Side-chain swaps in a minibinder against a Chryseobacterium DUF1795 protein

The binder covered a surface of the Chryseobacterium DUF1795 domain-containing protein where strands, neighbouring loops and a helical stretch come together, mixing methionines and other hydrophobic side chains with polar and charged ones. All structures and binding effects described here came from computation, not measurement.

Target sequence: MIKKLSLLFFFSIFFWSSAQKADSLQIDFPDKYKLKLANSKENMQMKVLEYIPENENWENYSIIITKLTMKNTASLPMQTLFDYHKKMAEEKVVNLKVTEISRNKEGEKEYKLFTMEADAYKDAAGTESQVYYFIKGNQDIILCIAAIKQKKLPAEFIEEWSNIFLKSRIIK

Starting binder, 64 residues: EKISAEELAEFVKQFPNNTAKAALVAILAAMKKESNRLARAARGDDSDDDEDDEEDIRFLSEDI

Computed backbone of the complex, before any changes:
Amino acid sequence: MIKKLSLLFFFSIFFWSSAQKADSLQIDFPDKYKLKLANSKENMQMKVLEYIPENENWENYSIIITKLTMKNTASLPMQTLFDYHKKMAEEKVVNLKVTEISRNKEGEKEYKLFTMEADAYKDAAGTESQVYYFIKGNQDIILCIAAIKQKKLPAEFIEEWSNIFLKSRIIK
Amino acid sequence: EKISAEELAEFVKQFPNNTAKAALVAILAAMKKESNRLARAARGDDSDDDEDDEEDIRFLSEDI
């Protein structure tokens, strides 16, 4: 009798732990940007957060950080995700340049860190260039993007956001 | 459950930043390609023919 009660209680605890396992990535934003959450949308497949400086708006932001959680995608090959990202960018921008900074396929955490630089959007004014970070969690893949409205990323921007993303930690 | 291309296009329209929109489309296309690959494997079709995948992806890209 006591063994069966302990087993039911144990299964209940295990079930609760499993139900709580959405991956969450903690990113330590530098105070100098004064980033605020400016948009948050979620559907059954993904959750997307966009951050811009608190005193800026969608017309004039100097930097945007995007954190995108792809729900239940840990089995998706990172290379497939990268290939489609590059393909979409090539169709939308002028003179795309993609540069890998680092990656890890095994061991600690699986990630890809790279930049995309573009001279212009094909169908809109201006451009954005970005530092991208793809990281695989327990159940999800998380994509982080630090973007600025420049054709070329300053070396300091690349170094800063590469370090920020590499130091980020999956919680839970 | 499967989200239609129209529902995905409406979700993508909620994001003002063009880079984020392009990233979302790329992610959705990658997820669709992987889903189609698994469906082909389940049918016993071991080809890597992704011709239909490209048509699905092009449709999503054109909606944004």
């Amino acid at each position: 009798m006591i063994k069966k009660l302990s087993l039911l209680f144990f299964f209940s605890i295990f079930f609760w732990s499993s139900a709580q396992k959405a991956d969450s990535l903690q990113i330590d934003f530098p105070d100098k940007y004064k980033l605020k959450l400016a948009n948050s949308k979620e559907n059954m497949q993904m959750k997307v957060l966009e951050y811009i400086p608190e005193n800026e708006n969608w017309e004039n932001y100097s930097i945007i950080i995007t954190k995108l959680t792809m729900k239940n995608t840990a089995s998706l090959p990172m290379q497939t995700l990268f290939d489609y990202h590059k393909k979409m960018a090539e169709e939308k921008v002028v003179n795309l340049k993609v540069t890998e900074i680092s990656r890890n396929k095994e061991g600690e955490k699986e990630y890809k860190l790279f930049t995309m630089e573009a001279d212009a959007y094909k169908d809109a004014a201006g451009t954005e260039s970005q530092v991208y970070y793809f990281i695989k969690g327990n159940q999800d893949i998380i994509l982080c993007i630090a973007a600025i409205k420049q054709k070329k990323l300053p070396a300091e921007f690349i170094e800063e956001w590469s370090n920020i993303f590499l130091k980020s930690r999956i919680i839970k | 459950e499967k989200i239609s291309a129209e529902e995905l296009a409406e979700f993508v329209k909620q994001f003002p930043n063009n880079t984020a929109k392009a990233a979302l489309v790329a992610i959705l296309a990658a997820m669709k390609k992987e889903s189609n690959r698994l469906a082909r494997a389940a049918r016993g079709d071991d080809s890597d023919d992704d011709e239909d995948d490209e048509e699905d992806i092009r449709f999503l890209s054109e909606d944004i």

Each trial was made from, and compared with, the best design so far, called the parent. The starting binder could not be placed reliably on the target, so its contacts were unknown.

Trial 1 made the swap I3F in the binder's N-terminal loop. The change was predicted to be neutral for binding. The placement stayed uncertain, and the larger, aromatic side chain was not kept.

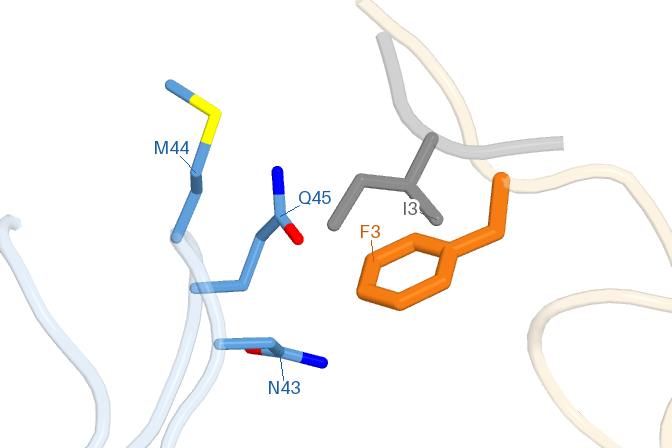
I3F beside target Asn43, Met44 and Gln45, with the old side chain gray, the new one orange and target residues blue. These views use one predicted model apiece and draw its polar contacts as dashes; only those that persist from model to model count as bonds in the text.

Trial 2, L24E, exchanged a hydrophobic side chain in the binder's second helix for an acid. Predicted affinity decreased relative to the parent. Burying a charge is generally costly, but without a trustworthy pose that explanation remained a guess.

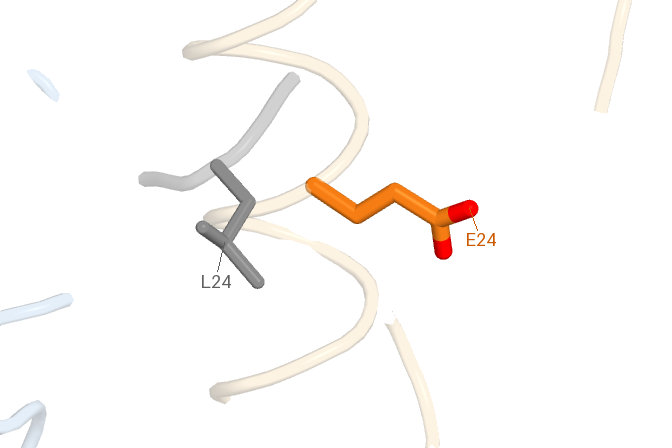
L24E, with the old binder laid onto the new pose.

Trial 3 combined I27E/M31L in the same helix. With both applied, modelled binding was maintained, and the parent stayed. This variant did have a defined position: Glu27 lay against target Leu68, Met70, Leu81 and His85 and hydrogen-bonded to that histidine, while Leu31 touched target Met70. The effects of the swaps could not be separated.

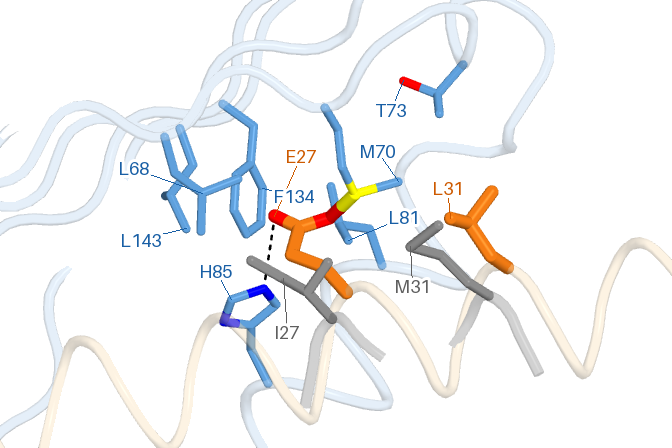
I27E/M31L among target Leu68, Met70, Leu81 and His85.

Trial 4 introduced A26W, also in the second helix. The prediction was looser binding. Tryptophan may have been too bulky for an alanine's place, though there were no dependable contacts to confirm this.

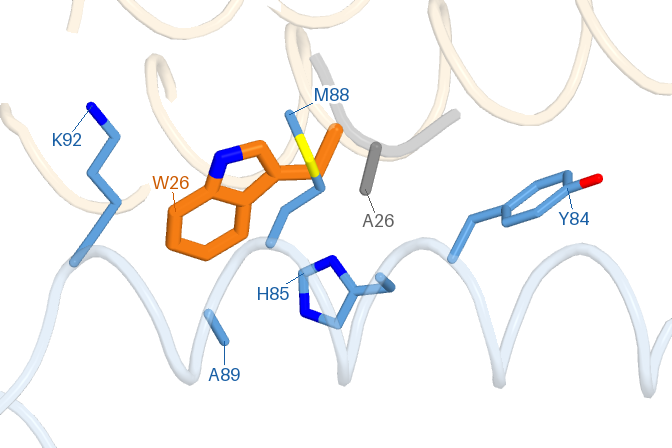
A26W with target Tyr84, His85 and Met88.

Trial 5, F15Y, added a hydroxyl to a ring in the loop after the binder's first helix. The variant behaved in the model as a compromised binder. Its placement was also unresolved, leaving the cost of the hydroxyl unexplained.

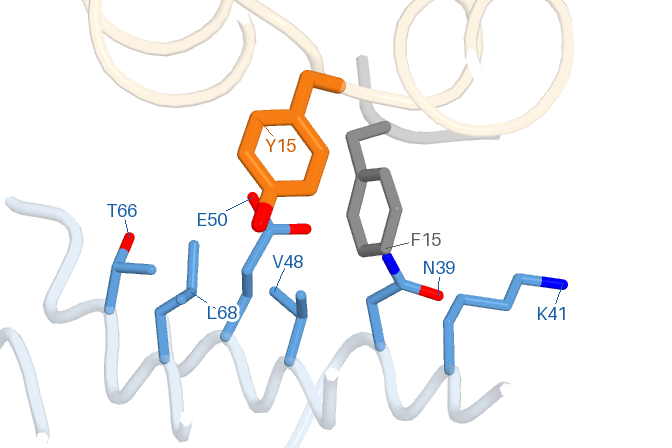
F15Y near target Lys41, Val48 and Glu50.

Trial 6 made N18R at the start of the binder's second helix. The change was predicted to help binding greatly, and this variant became the parent. Arg18 rested against target Tyr121 and formed a salt bridge with target Asp123. Arginine's length and positive charge probably let it engage both the ring and the acid, helping to fix the binder in place.

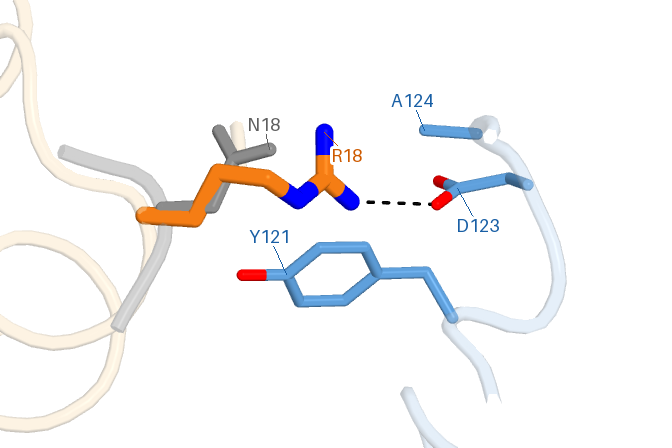
N18R with target Tyr121, Asp123 and Ala124.

Trial 7 was T19H. Binder Thr19 had hydrogen-bonded to target Glu128 and Gln130 and touched Ile145. Computed affinity decreased. His19 kept the bond to Glu128 but lost the bond to Gln130 and the Ile145 contact, and binder Asn17 lost its bonds to target Tyr61 and Glu128. The larger ring probably disturbed a closely fitted polar network.

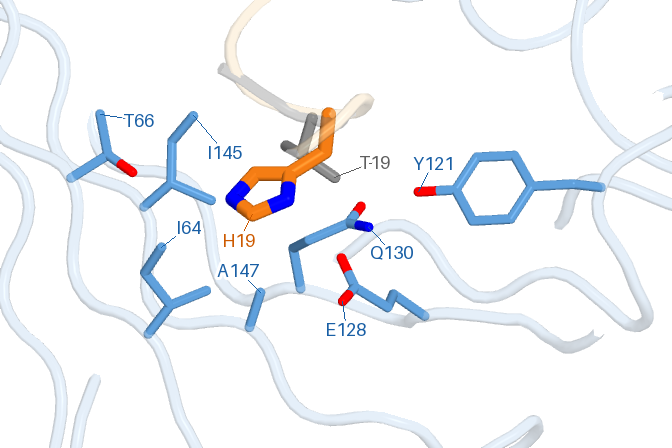
T19H with target Glu128, Gln130 and Ile145.

Trial 8, N17V, replaced the binder loop asparagine that bonded to target Tyr61 and Glu128 and sat against Ile64. With this swap, predicted binding was sharply reduced. The binder could no longer be placed with confidence. Valine's side chain cannot form hydrogen bonds, which suggested that Asn17 was a polar anchor, although a branched residue might also have strained the loop.

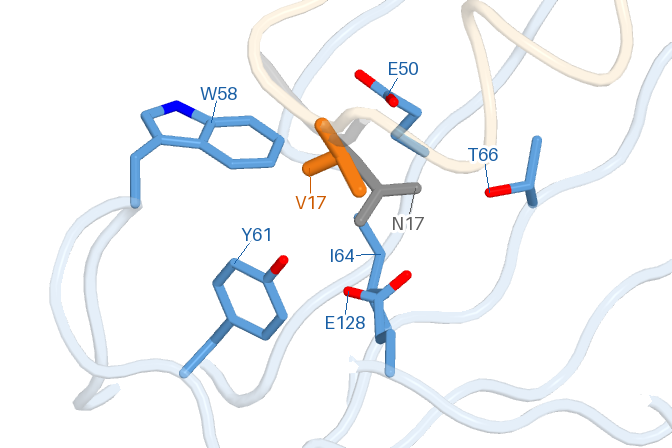
N17V with target Tyr61, Ile64 and Glu128.

Trial 9 introduced A30W in the second helix, where the alanine nestled among target Leu76, Thr80, Leu81 and Tyr84. The model gave looser binding. Trp30 reached further, to target Met70, Thr73 and Ile141, and hydrogen-bonded to Thr80 and the Pro77 backbone. These added contacts did not explain the loss; perhaps the ring crowded a spot that alanine already filled.

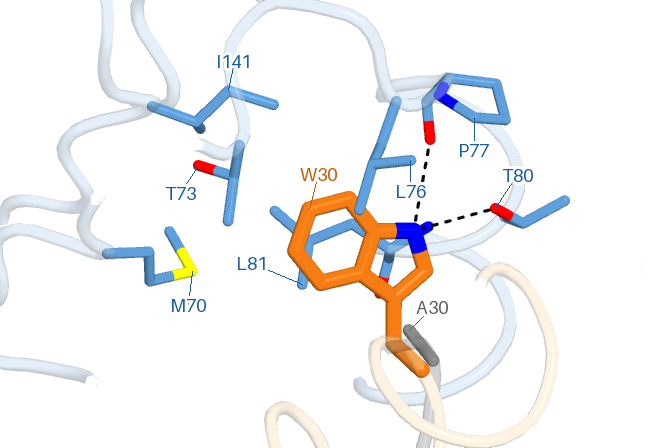
A30W among target Met70, Leu76, Pro77, Thr80 and Leu81.

Trial 10 was I27S. In the current parent, Ile27 contacted target Leu68, Met70, Leu81, His85 and Leu143. The variant behaved as an improved binder in the prediction and became the parent. Ser27 kept the Met70 contact and hydrogen-bonded to His85, while binder Ala20 gained contact with target Glu50. Glutamate had also bonded to His85, alongside M31L and without benefit, so serine's advantage may have lain in offering that bond without bulk or charge in hydrophobic surroundings.

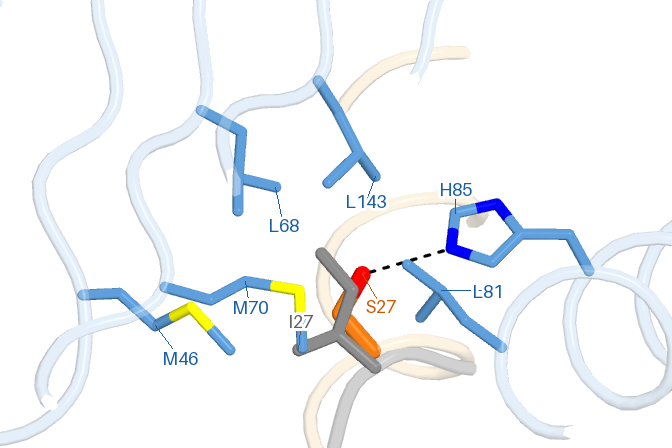
I27S with target Leu68, Met70, Leu81 and His85.

Trial 11 paired F15L/E54L. Binder Phe15 had touched target Lys41, Val48 and Glu50, while Glu54, in the third helix, had hydrogen-bonded to target Tyr84 and formed a salt bridge with Lys87. The change was computed to be neutral and was not kept. Leu15 still met Lys41 and Val48, and Leu54 leaned on Tyr84 without the polar bonds. Nonpolar contact may have sufficed at both sites, or opposing effects may have cancelled.

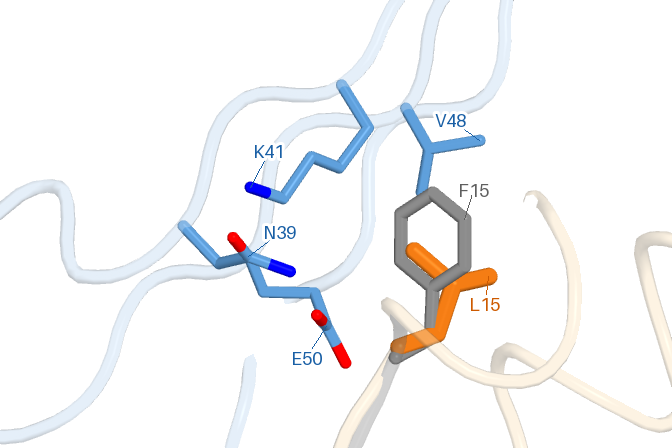
F15L with target Lys41, Val48 and Glu50.

Trial 12 combined A22M/D53V. Binder Ala22, in the second helix, had only grazed target Met88, and Asp53, in the third, had no consistent partner. Predicted affinity increased greatly, and both swaps entered the parent. Met22 lay along target Met88, Ala89 and Lys92, while Val53 and binder Ile57 met target Tyr84. Fuller hydrophobic coverage of the target's helix was the likely reason, though neither swap was tested alone.

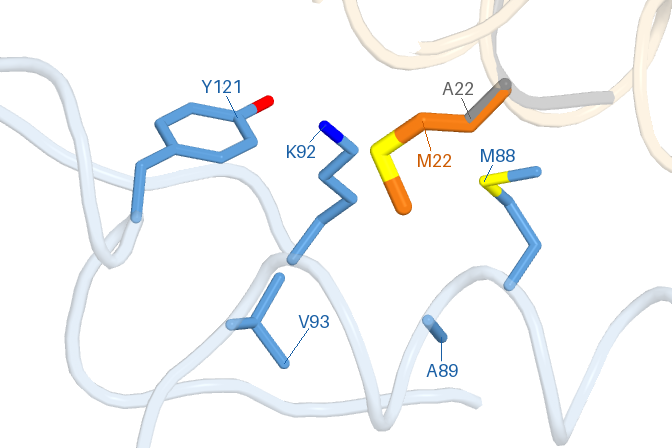
A22M with target Met88, Ala89 and Lys92.

Trial 13 made Q14F at the end of the first helix, where the glutamine touched target Lys41 and its backbone bonded to Asn39. With the swap applied, expected binding was maintained, so the parent stood. Phe14 lay against both residues without that bond. Binder Asn17 traded its usual partners for target Glu50 and Trp58, so gains and losses may have balanced.

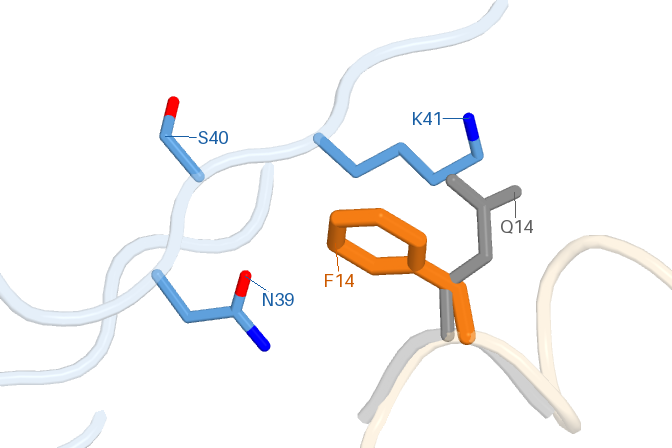
Q14F with target Asn39, Ser40 and Lys41.

Trial 14 introduced Q14E at the same glutamine beside target Lys41. Modelled binding held steady, and the swap was not carried forward. Glu14 kept the backbone bond to target Asn39 and added a salt bridge to Lys41. The pairing may only have repaid the cost of drawing both charges away from water.

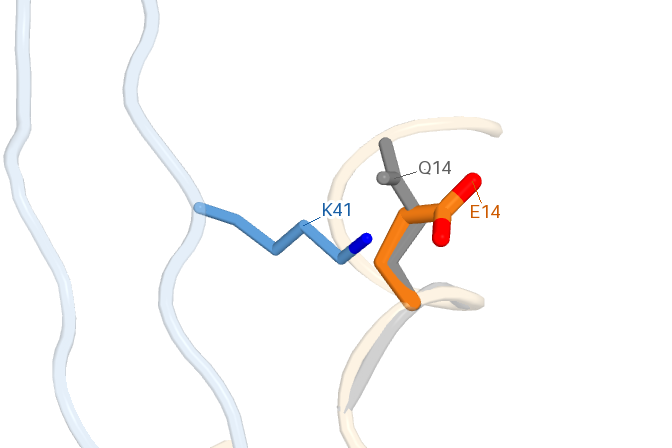
Q14E beside target Lys41.

Trial 15 was T19A/I57L. Binder Thr19 had bonded to target Glu128 and Gln130 and touched Ile145 and Ala147, while Ile57 had rested on target Tyr84. The variant was predicted to match the parent, which was retained. Ala19 made only glancing contact, but Leu57 spread across target Tyr84, Lys87 and Met88. Either leucine compensated, or threonine's hydrogen bonds mattered less than its modest size, which would also fit the histidine result.

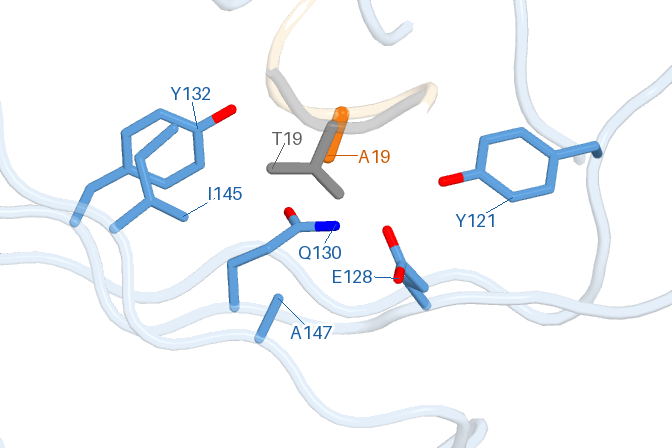
T19A with target Tyr121, Glu128, Gln130 and Ile145.

Trial 16 paired P16K/A20L. Binder loop residue Pro16 had sat against target Trp58, and Ala20, in the second helix, against target Glu50. The change was neutral for predicted binding and was left behind. Lys16 still touched Trp58 and Leu20 added target Val48, but binder Gln14 lost its bond to Asn39 and Phe15 its contact with Glu50. The region apparently rearranged without net benefit.

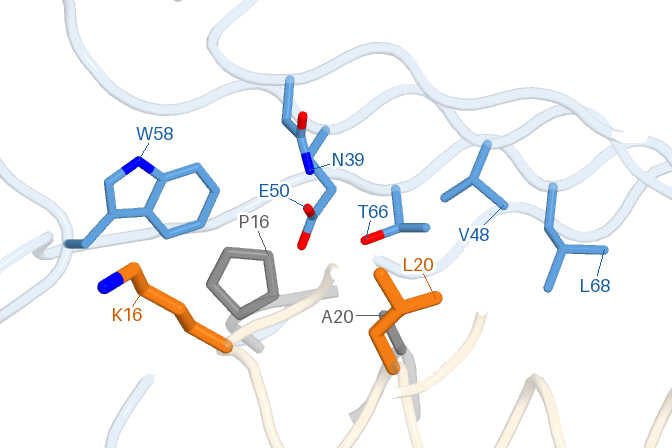
P16K/A20L with target Val48, Glu50 and Trp58.

Trial 17, P16V, changed only the proline that lay on target Trp58. Computed affinity was maintained, as was the parent. Val16 merely brushed the tryptophan, suggesting that close contact there contributed little.

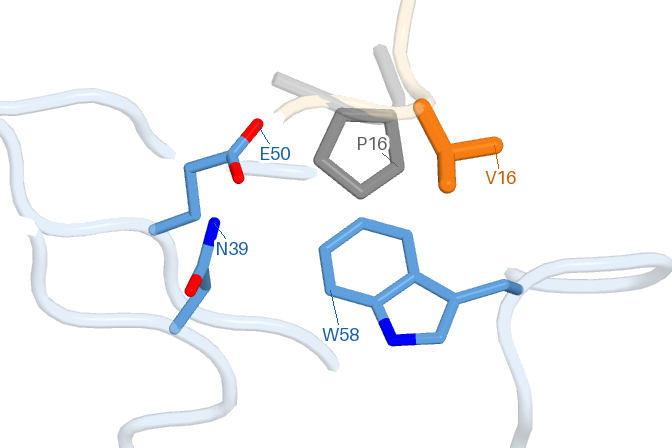
P16V with target Asn39, Glu50 and Trp58.

The best design overall came from trial 12 and carried N18R/A22M/I27S/D53V. It was predicted to bind far better than the start, with a confidently modelled interface.

Its sequence: EKISAEELAEFVKQFPNRTAKMALVASLAAMKKESNRLARAARGDDSDDDEDVEEDIRFLSEDI

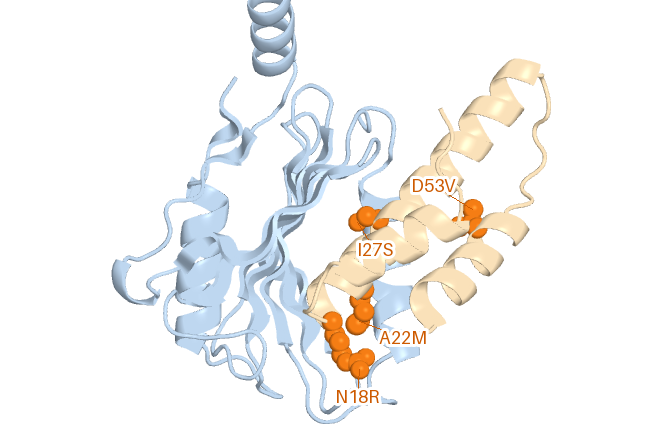
The whole final complex, with the target pale blue, the binder pale orange and the side chains that differ from the start as orange spheres.

Taken together, the predictions favored an interface carried by the binder's second helix and the loop leading into it. At one end they favored polar side chains: Asn17 bonding to target Tyr61 and Glu128, a small residue at position 19, and Arg18 against target Tyr121, although its salt bridge to Asp123 did not persist in the best design. Along the target's helix they favored a small, uncharged hydrogen-bonding residue at position 27 facing His85 and, as a pair, hydrophobic Met22 and Val53 covering target Met88 and Tyr84.

Binder positions 14 and 16 tolerated the alternatives tried. The swaps to avoid, by these predictions, were valine at 17 above all, histidine at 19 and tryptophan at 30. Judged against the less certain starting design, so were tyrosine at 15, tryptophan at 26 and an acid at 24, where the best design set a leucine against target Met46 and Leu68.